# Shaping an antibody against a bacterial NIL domain

The target, a bacterial NIL domain-containing protein: MKKRFYLTYPPELIKEPLIYQVGKLYKVVTNIRQSSISDKMAVVGLELEGEPGEIDKAVKFFSDKGVKVEPIELDIVE

The starting antibody Fv: VH: QVQLVQSGAEVKKPGASVKVSCKAFGYTFTSYFIHWVRQAPGQGLEWVGWILPIIGKTNYAQKFQGRVTMTRDTSISTAYMELSRLRSDDTAVYYCARMGFDEEDHDIWGQGTMVTVSS VL: DIQMTQSPSSVSASVGDRVTIACRASESVSNQLNWYQQRPGKAPQLLIYAASNLHSGVPSRFSGSGSGTDFTLTINSLQPEDFATYYCQQRLIEPLTFGGGTKLEIK

Folding the sequences together gives this model.
């Protein structure tokens, strides 16, 4: 199962390797997508692939750290 | 069919404001950043900023901080850029764009909106 | 901010020629370098993303190379429709910045 999200980092977390940590802690594959990064802000497009329960754990990990997680619709009409 | 359609050309006096619209067709408007890029006559491209419509978050180049406001109306799939306290060096074509990132992301630019600031 | 320097600022060339355009970043942008083509009176169009990948529908006569600070756009066997202005753009960190452009003119 693949799900996409926008992750909004608070400034203090921008340099933390949270996506790497998620990939180590949970059975998900992480794929960084369209993102916006500056010295004061990060909005990261992230795709998670794995079992629904593992994706939910990864999402909770980000939320618990203070990252805002917004789901994105897949299969966009083009 | 997938396109961004911008509002028409504007002529403004120094000190005024302008609001340019950018309507999306043929894709899920809320899921993608909308960037604004301007180009003064005979000059190169300058990034103004973006809005992410799903959450309404914005980021502006420092040069425009305090003078630019980007908004959206998700019910009509439309993004807006408002630039205040206009000066003659704000004369440019203003583009909205969904900038392509990789093989899955389509690169889509509006037709551009000429904003002329003259006394 | 990352400064993007393009050279040359203009090139005169004939149909069938090979043209090379250089782009240099003031600090490493890894492979996060795009190339845009802008025909007169038109919006820019993406040619190449991530330094070397052709965007959908771009002819194979276009190629990109480089990483870090030094990048090249190459057009093999120029066609009449290739006469335009070309911009590099770094997309590693905001503010997003463009090179000054290279105008490709028919000789």
């Amino acid at each position: 199962m693949k799900k996409r999200f926008y992750l909004t980092y608070p400034p203090e977390l921008i340099k933390e390797p949270l996506i790497y940590q998620v990939g180590k802690l949970y059975k998900v594959v992480t794929n960084i997508r369209q993102s916006s990064i500056s010295d004061k802000m990060a909005v990261v497009g992230l795709e998670l692939e794995g079992e629904p329960g593992e994706i939910d754990k990864a999402v909770k990990f980000f939320s618990d750290k203070g990252v805002k997680v917004e789901p994105i619709e897949l299969d966009i009409v083009e | 069919q997938v396109q961004l359609v911008q509002s028409g050309a504007e002529v403004k006096k120094p000190g005024a404001s302008v609001k340019v619209s950018c309507k999306a067709f043929g894709y899920t408007f809320t899921s993608y950043f909308i960037h604004w890029v301007r180009q003064a006559p005979g000059q190169g491209l300058e990034w103004v900023g973006w809005i992410l419509p799903i959450i309404g978050k914005t980021n502006y180049a420092q040069k425009f901080q305090g003078r630019v406001t980007m908004t959206r109306d998700t019910s009509i799939s439309t993004a807006y850029m408002e630039l205040s306290r206009l000066r003659s060096d704000d004369t440019a074509v203003y583009y909205c764009a969904r900038m392509g990132f990789d093989e899955e992301d389509h690169d889509i630019w509006g037709q551009g909106t000429m904003v002329t600031v003259s006394s | 901010d990352i400064q993007m320097t393009q050279s040359p600022s203009s090139v005169s060339a004939s149909v069938g020629d090979r043209v090379t355009i250089a782009c240099r970043a003031s600090e490493s942008v890894s492979n996060q370098l795009n190339w845009y083509q802008q025909r007169p009176g038109k919006a820019p169009q993406l040619l190449i993303y991530a330094a070397s990948n052709l965007h959908s529908g771009v002819p194979s006569r276009f190629s990109g190379s480089g990483s870090g600070t030094d990048f090249t756009l190459t057009i093999n066997s120029l066609q009449p429709e290739d006469f335009a202005t070309y911009y590099c753009q770094q997309r590693l960190i905001e503010p997003l910045t463009f090179g000054g452009g290279t105008k490709l003119e028919i000789k």

Numbering is sequential along each chain. H: and L: mark the antibody's heavy and light chains, and target residues have no prefix. All structures and binding outcomes here were computed, not measured.

The site lay mostly on the target's strands. Y6, M41 and V43 offered hydrophobic surface beside a largely polar run from R33 to S38, while E70 and the loop residues E73 and D75 supplied negative charge. Each step was compared with the working design, the best one up to that point.

## The acidic loop and the surface around S36 and M41

In step 1, the H:T28->R variant showed essentially unchanged predicted binding. In CDR-H1, threonine had only grazed E73, whereas arginine lay against it and formed a salt bridge. Exposed charge pairs often gain little over contact with water, which may have applied here. Threonine stayed.

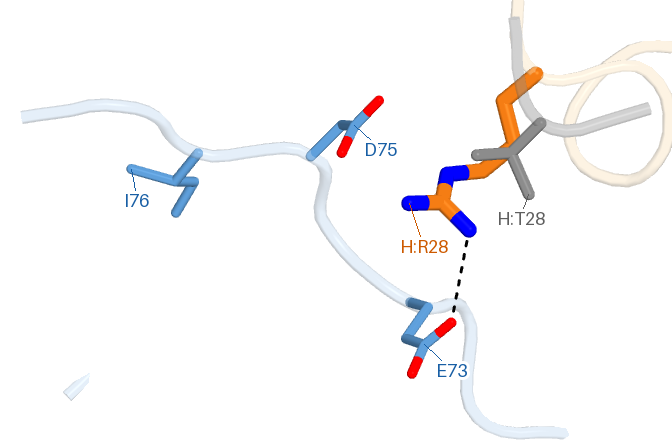
H:T28->R near target E73, D75 and I76, with the old side chain gray, the new one orange and target residues blue. Here and below, any dashes link polar atoms that lie close in one sampled model; the description keeps to bonds found in a majority of the models.

Step 2 assessed L:E94->R, and the binder was predicted to fall far short of the working design. This CDR-L3 glutamate had hydrogen-bonded to S36 and paired its backbone with that of I37. The variant could not be placed reliably on the target. A longer, oppositely charged side chain plausibly disturbed that close fit, and it was dropped.

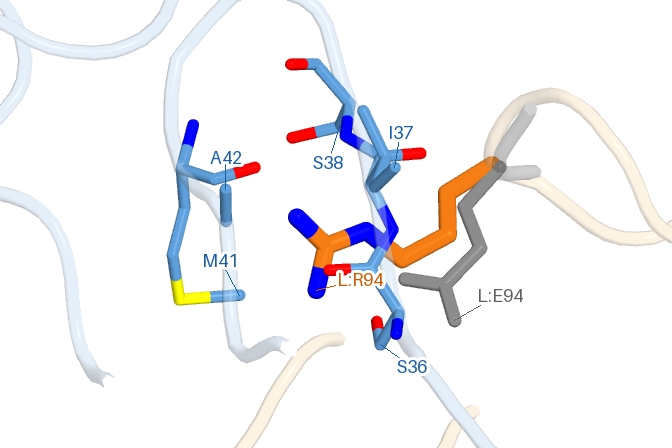
L:E94->R overlaid on the earlier pose, with target S36, I37, S38, M41 and A42.

After H:N59->F and H:M99->V in step 3, the binder showed a large loss in predicted affinity. H:N59 in CDR-H2 had rested against M41, and H:M99 in CDR-H3 had brushed Q34. No dependable pose emerged. Crowding by the ring or a reshaped CDR-H3 could have been responsible, and neither substitution was kept.

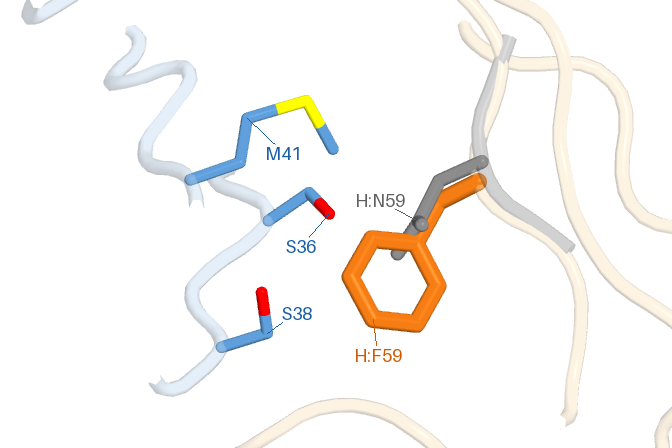
H:N59->F overlaid on the earlier pose, with target S36, S38 and M41.

H:K57->L, in step 4, was worth a look because it greatly improved predicted binding. The CDR-H2 lysine had stretched across T8, M41 and V43, while leucine touched only M41. Elsewhere, H:F101 gained contact with S35 and L:I93 with I37. This greasy patch probably suited a neutral hydrocarbon better than a charged side chain, even with less reach. The variant became the working design.

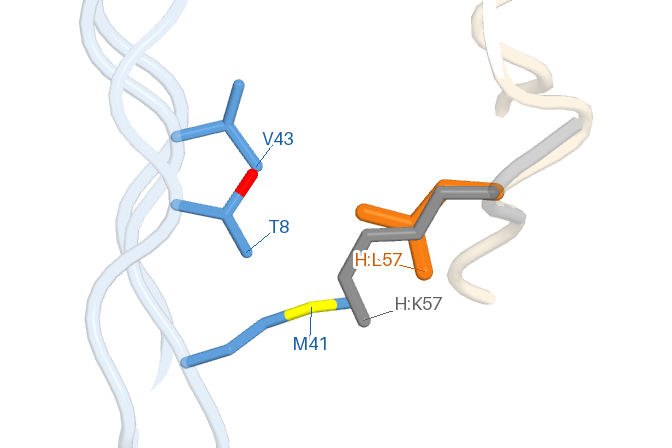
H:K57->L beside target T8, M41 and V43.

## Around Q34, D75 and R33

The takeaway for H:H106->E with L:L92->A, in step 5, was that predicted binding improved. Neither residue at H:106 held a steady target contact, and L:92 skimmed I37 before and after. Nearby, L:R91 replaced H:D105 as a hydrogen-bond partner of Q34, and L:I93 lost its contact with I37. The benefit may have come from the CDR3 loops settling differently, though neither substitution could be credited alone. Both were carried forward.

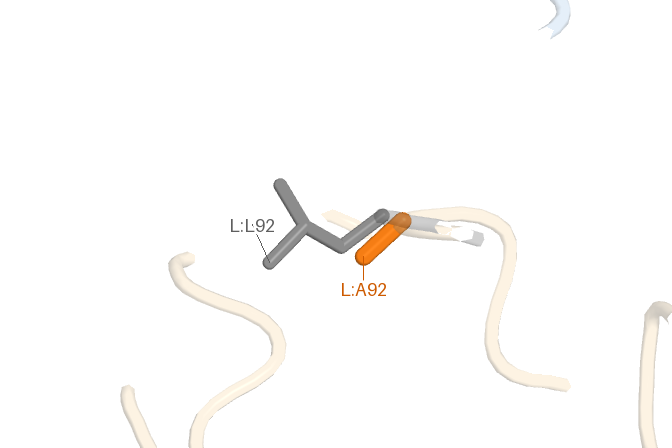
L:L92->A, with no target residue close enough to draw.

In step 6, the H:Y32->F variant showed reduced predicted binding. The CDR-H1 ring still leaned on D75, but removing its hydroxyl removed the hydrogen bond to that residue. An acidic neighbor likely preferred the polar tip, and tyrosine was retained.

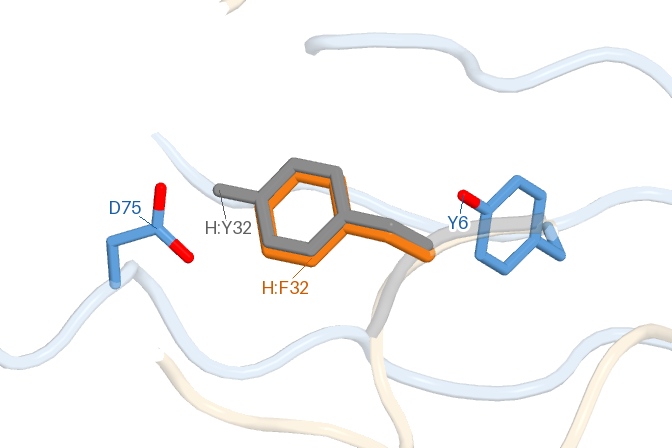
H:Y32->F with target Y6 and D75.

Step 7 assessed H:F101->T with H:E104->D, and the modelled binder badly underperformed the working design. Phenylalanine had covered R33, Q34 and S35, but threonine reached only Q34. Glutamate had formed salt bridges with R4 and R33, while the shorter aspartate scarcely met R33. The L:R91 bond to Q34 also vanished. CDR-H3 seemed to need reach here, although the cost of each substitution was not separated. Both were discarded.

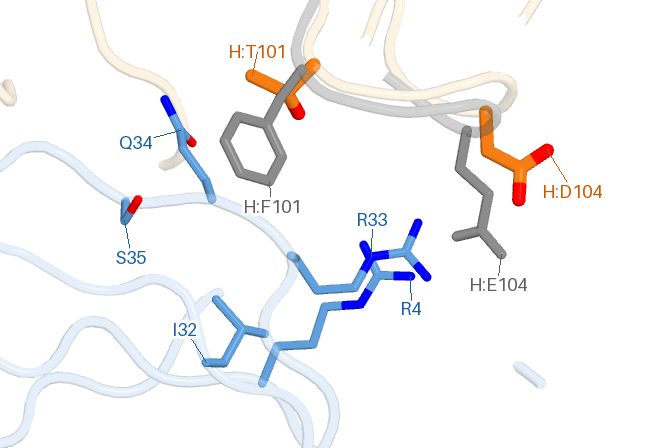
H:F101->T and H:E104->D with target R4, I32, R33, Q34 and S35.

## The rim of the site and the CDR-H3 loop

After H:T28->R and H:G56->D in step 8, the binder gained predicted affinity. By now H:T28 contacted E73 and bonded to D75 through its backbone. Arginine kept those interactions, added a salt bridge to E73, and lay along L74, hydrogen-bonding to its backbone. H:56 had no steady contact in either form, but its CDR-H2 neighbor H:I54 picked up Y6.

Arginine alone had made no clear difference in step 1, so the gain could have reflected the aspartate, the combination or the altered background. The pair entered the working design.

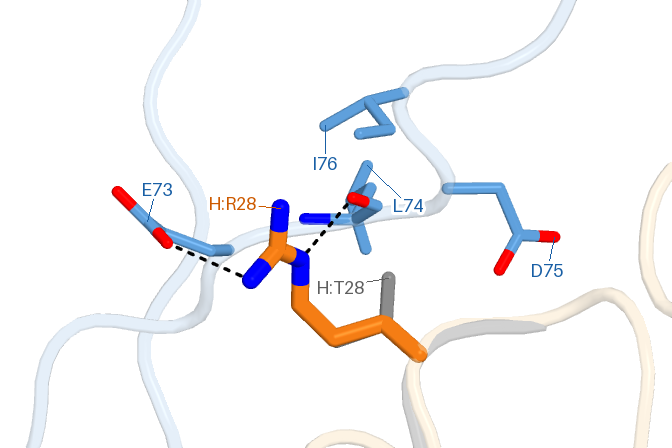
H:T28->R with target E73, L74, D75 and I76.

H:G100->T, in step 9, deserved a look because it severely impaired predicted binding. Neither residue steadily touched the target, so contacts did not explain the loss. Glycine permits tight spaces and backbone angles that branched threonine resists, and it may have helped position H:F101 next door. Glycine stayed.

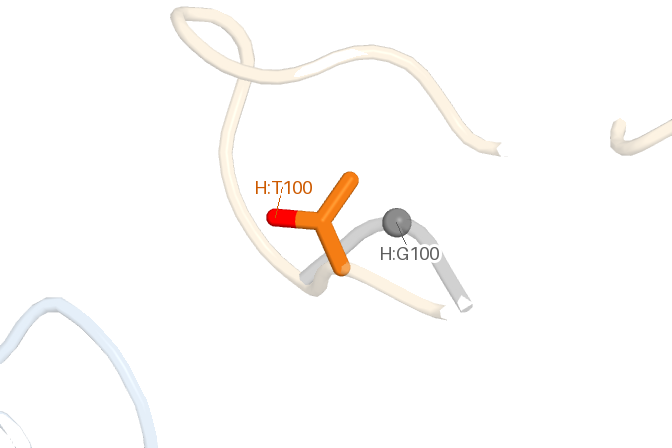
H:G100->T, with no target residue within drawing range.

For H:D105->Y in step 10, the takeaway was that predicted binding held steady. Aspartate had only brushed Q34, whereas tyrosine pressed against it and formed a hydrogen bond. L:R91 also gained a bond to the S35 backbone. The richer contacts brought no clear advantage, and the substitution was left out.

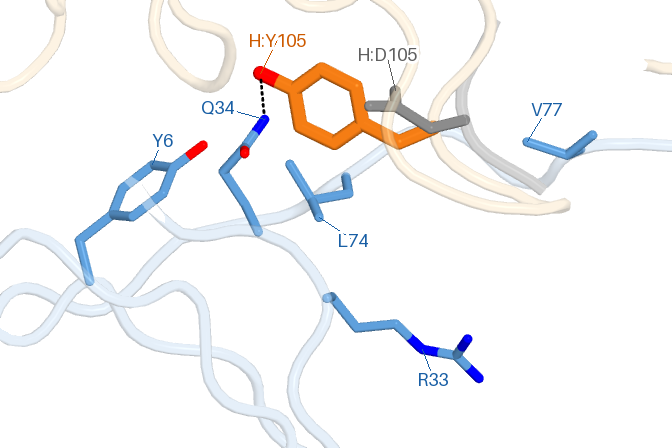
H:D105->Y with target Y6, R33, Q34, L74 and V77.

In step 11, the H:S31->T variant showed about the same predicted binding. Both residues bonded to Y6 through their own backbone. Threonine gave up serine's hydrogen bond to the E73 backbone and nestled against I72 instead, perhaps an even trade. Serine remained.

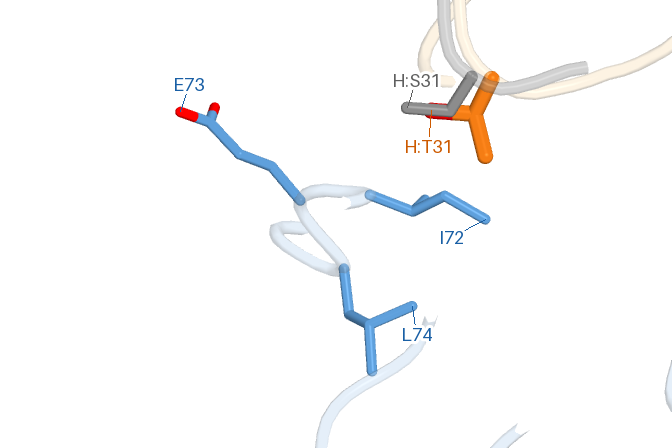
H:S31->T beside target I72, E73 and L74.

Step 12 assessed H:D107->F, and the binder was predicted to perform like the working design. This CDR-H3 position lacked a steady target contact either way, yet the interface shifted. H:Y32 reached L74 and H:F101 reached R4 and Y6, while H:F33 left Q34, H:I54 left Y6 and H:R28 lost its salt bridge to E73. Gains and losses may have cancelled, and the substitution was not adopted.

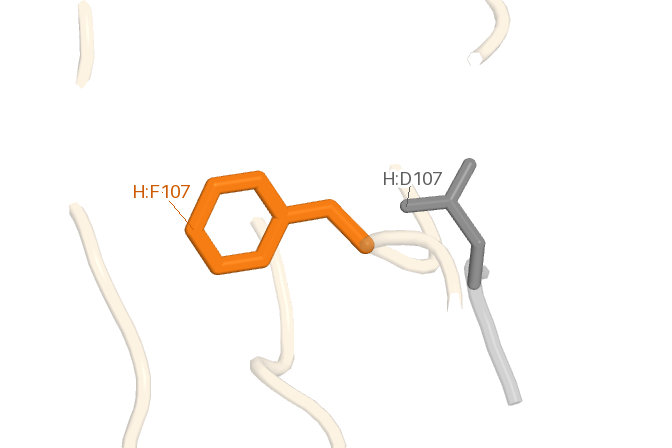
H:D107->F, with no target residue near enough to show.

After H:Y32->F and H:G100->T in step 13, predicted affinity fell sharply. The ring at H:32 exchanged D75 for L74, and H:100 still made no steady contact. H:F101 lost S35, and L:R91 lost its bond to Q34. Each substitution had been unfavorable alone, with the glycine replacement plausibly the larger burden here. Neither was kept.

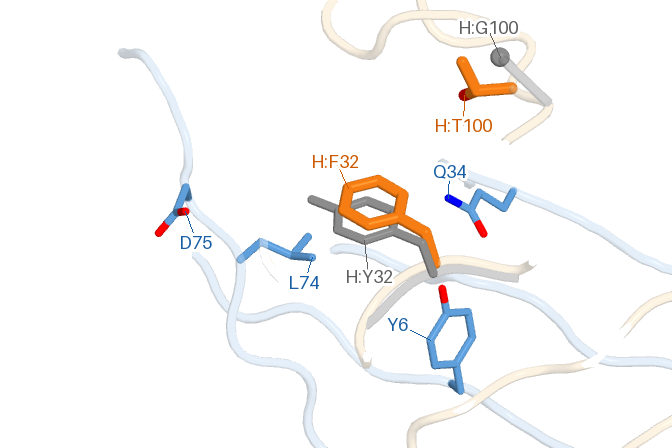
H:Y32->F and H:G100->T with target Y6, Q34, L74 and D75.

H:M99->L with H:G100->T, in step 14, merited a look because it weakened predicted binding. Leucine grazed Q34, where methionine now had no lasting contact, and H:100 again had none. The loss was milder than with threonine alone, hinting that leucine partly compensated, though the contacts did not show how. The pair was set aside.

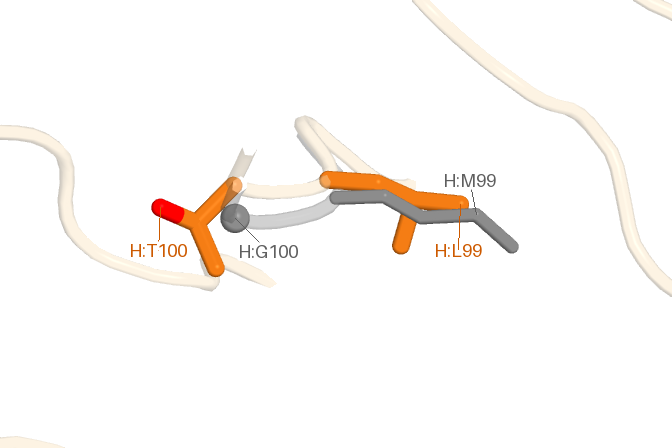
H:M99->L and H:G100->T, with no target residue close enough to draw.

## CDR-H2 against Y6 and E70

The takeaway for H:I54->L, in step 15, was that predicted binding barely moved. Both isomers sat against Y6 and E70, suggesting that this spot tolerated either branching pattern. Isoleucine stayed.

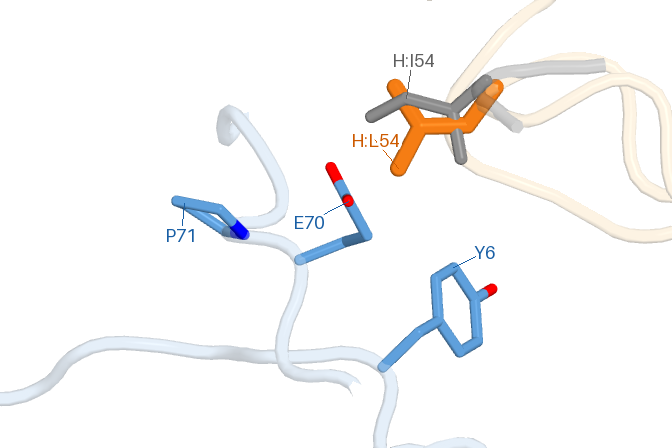
H:I54->L with target Y6, E70 and P71.

## The whole interface

The best design was the one from step 8, carrying H:T28->R, H:G56->D, H:K57->L, H:H106->E and L:L92->A. It was predicted to bind far better than the starting antibody, with a confidently modelled interface.

Its sequence: VH: QVQLVQSGAEVKKPGASVKVSCKAFGYRFTSYFIHWVRQAPGQGLEWVGWILPIIDLTNYAQKFQGRVTMTRDTSISTAYMELSRLRSDDTAVYYCARMGFDEEDEDIWGQGTMVTVSS VL: DIQMTQSPSSVSASVGDRVTIACRASESVSNQLNWYQQRPGKAPQLLIYAASNLHSGVPSRFSGSGSGTDFTLTINSLQPEDFATYYCQQRAIEPLTFGGGTKLEIK

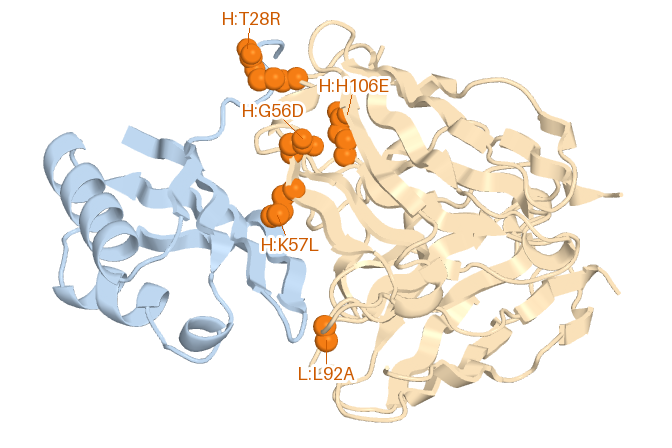
The final complex, with the target pale blue, the binder pale orange and side chains that differ from the start as orange spheres.

The predictions favored hydrophobic cover over Y6, M41 and V43, supplied by aromatic H:F33 and H:W50 and aliphatic H:L52, H:I54 and H:L57. Leucine in place of lysine beside M41 was the clearest single gain. Around R33, they favored the large ring of H:F101 together with acidic H:D102 and H:E104. Farther along, L:R91 and L:E94 provided hydrogen bonds to Q34, S36 and the I37 backbone. At the acidic loop, tyrosine was preferred at H:32, while arginine at H:28 was part of a gain only alongside H:D56.

The predictions argued against reversing the charge at L:94, replacing H:G100 with threonine, shortening H:F101 and H:E104 together, or combining H:N59->F with H:M99->V. Added contacts at the rim often changed little, whereas a loop residue with no steady contact of its own could matter greatly.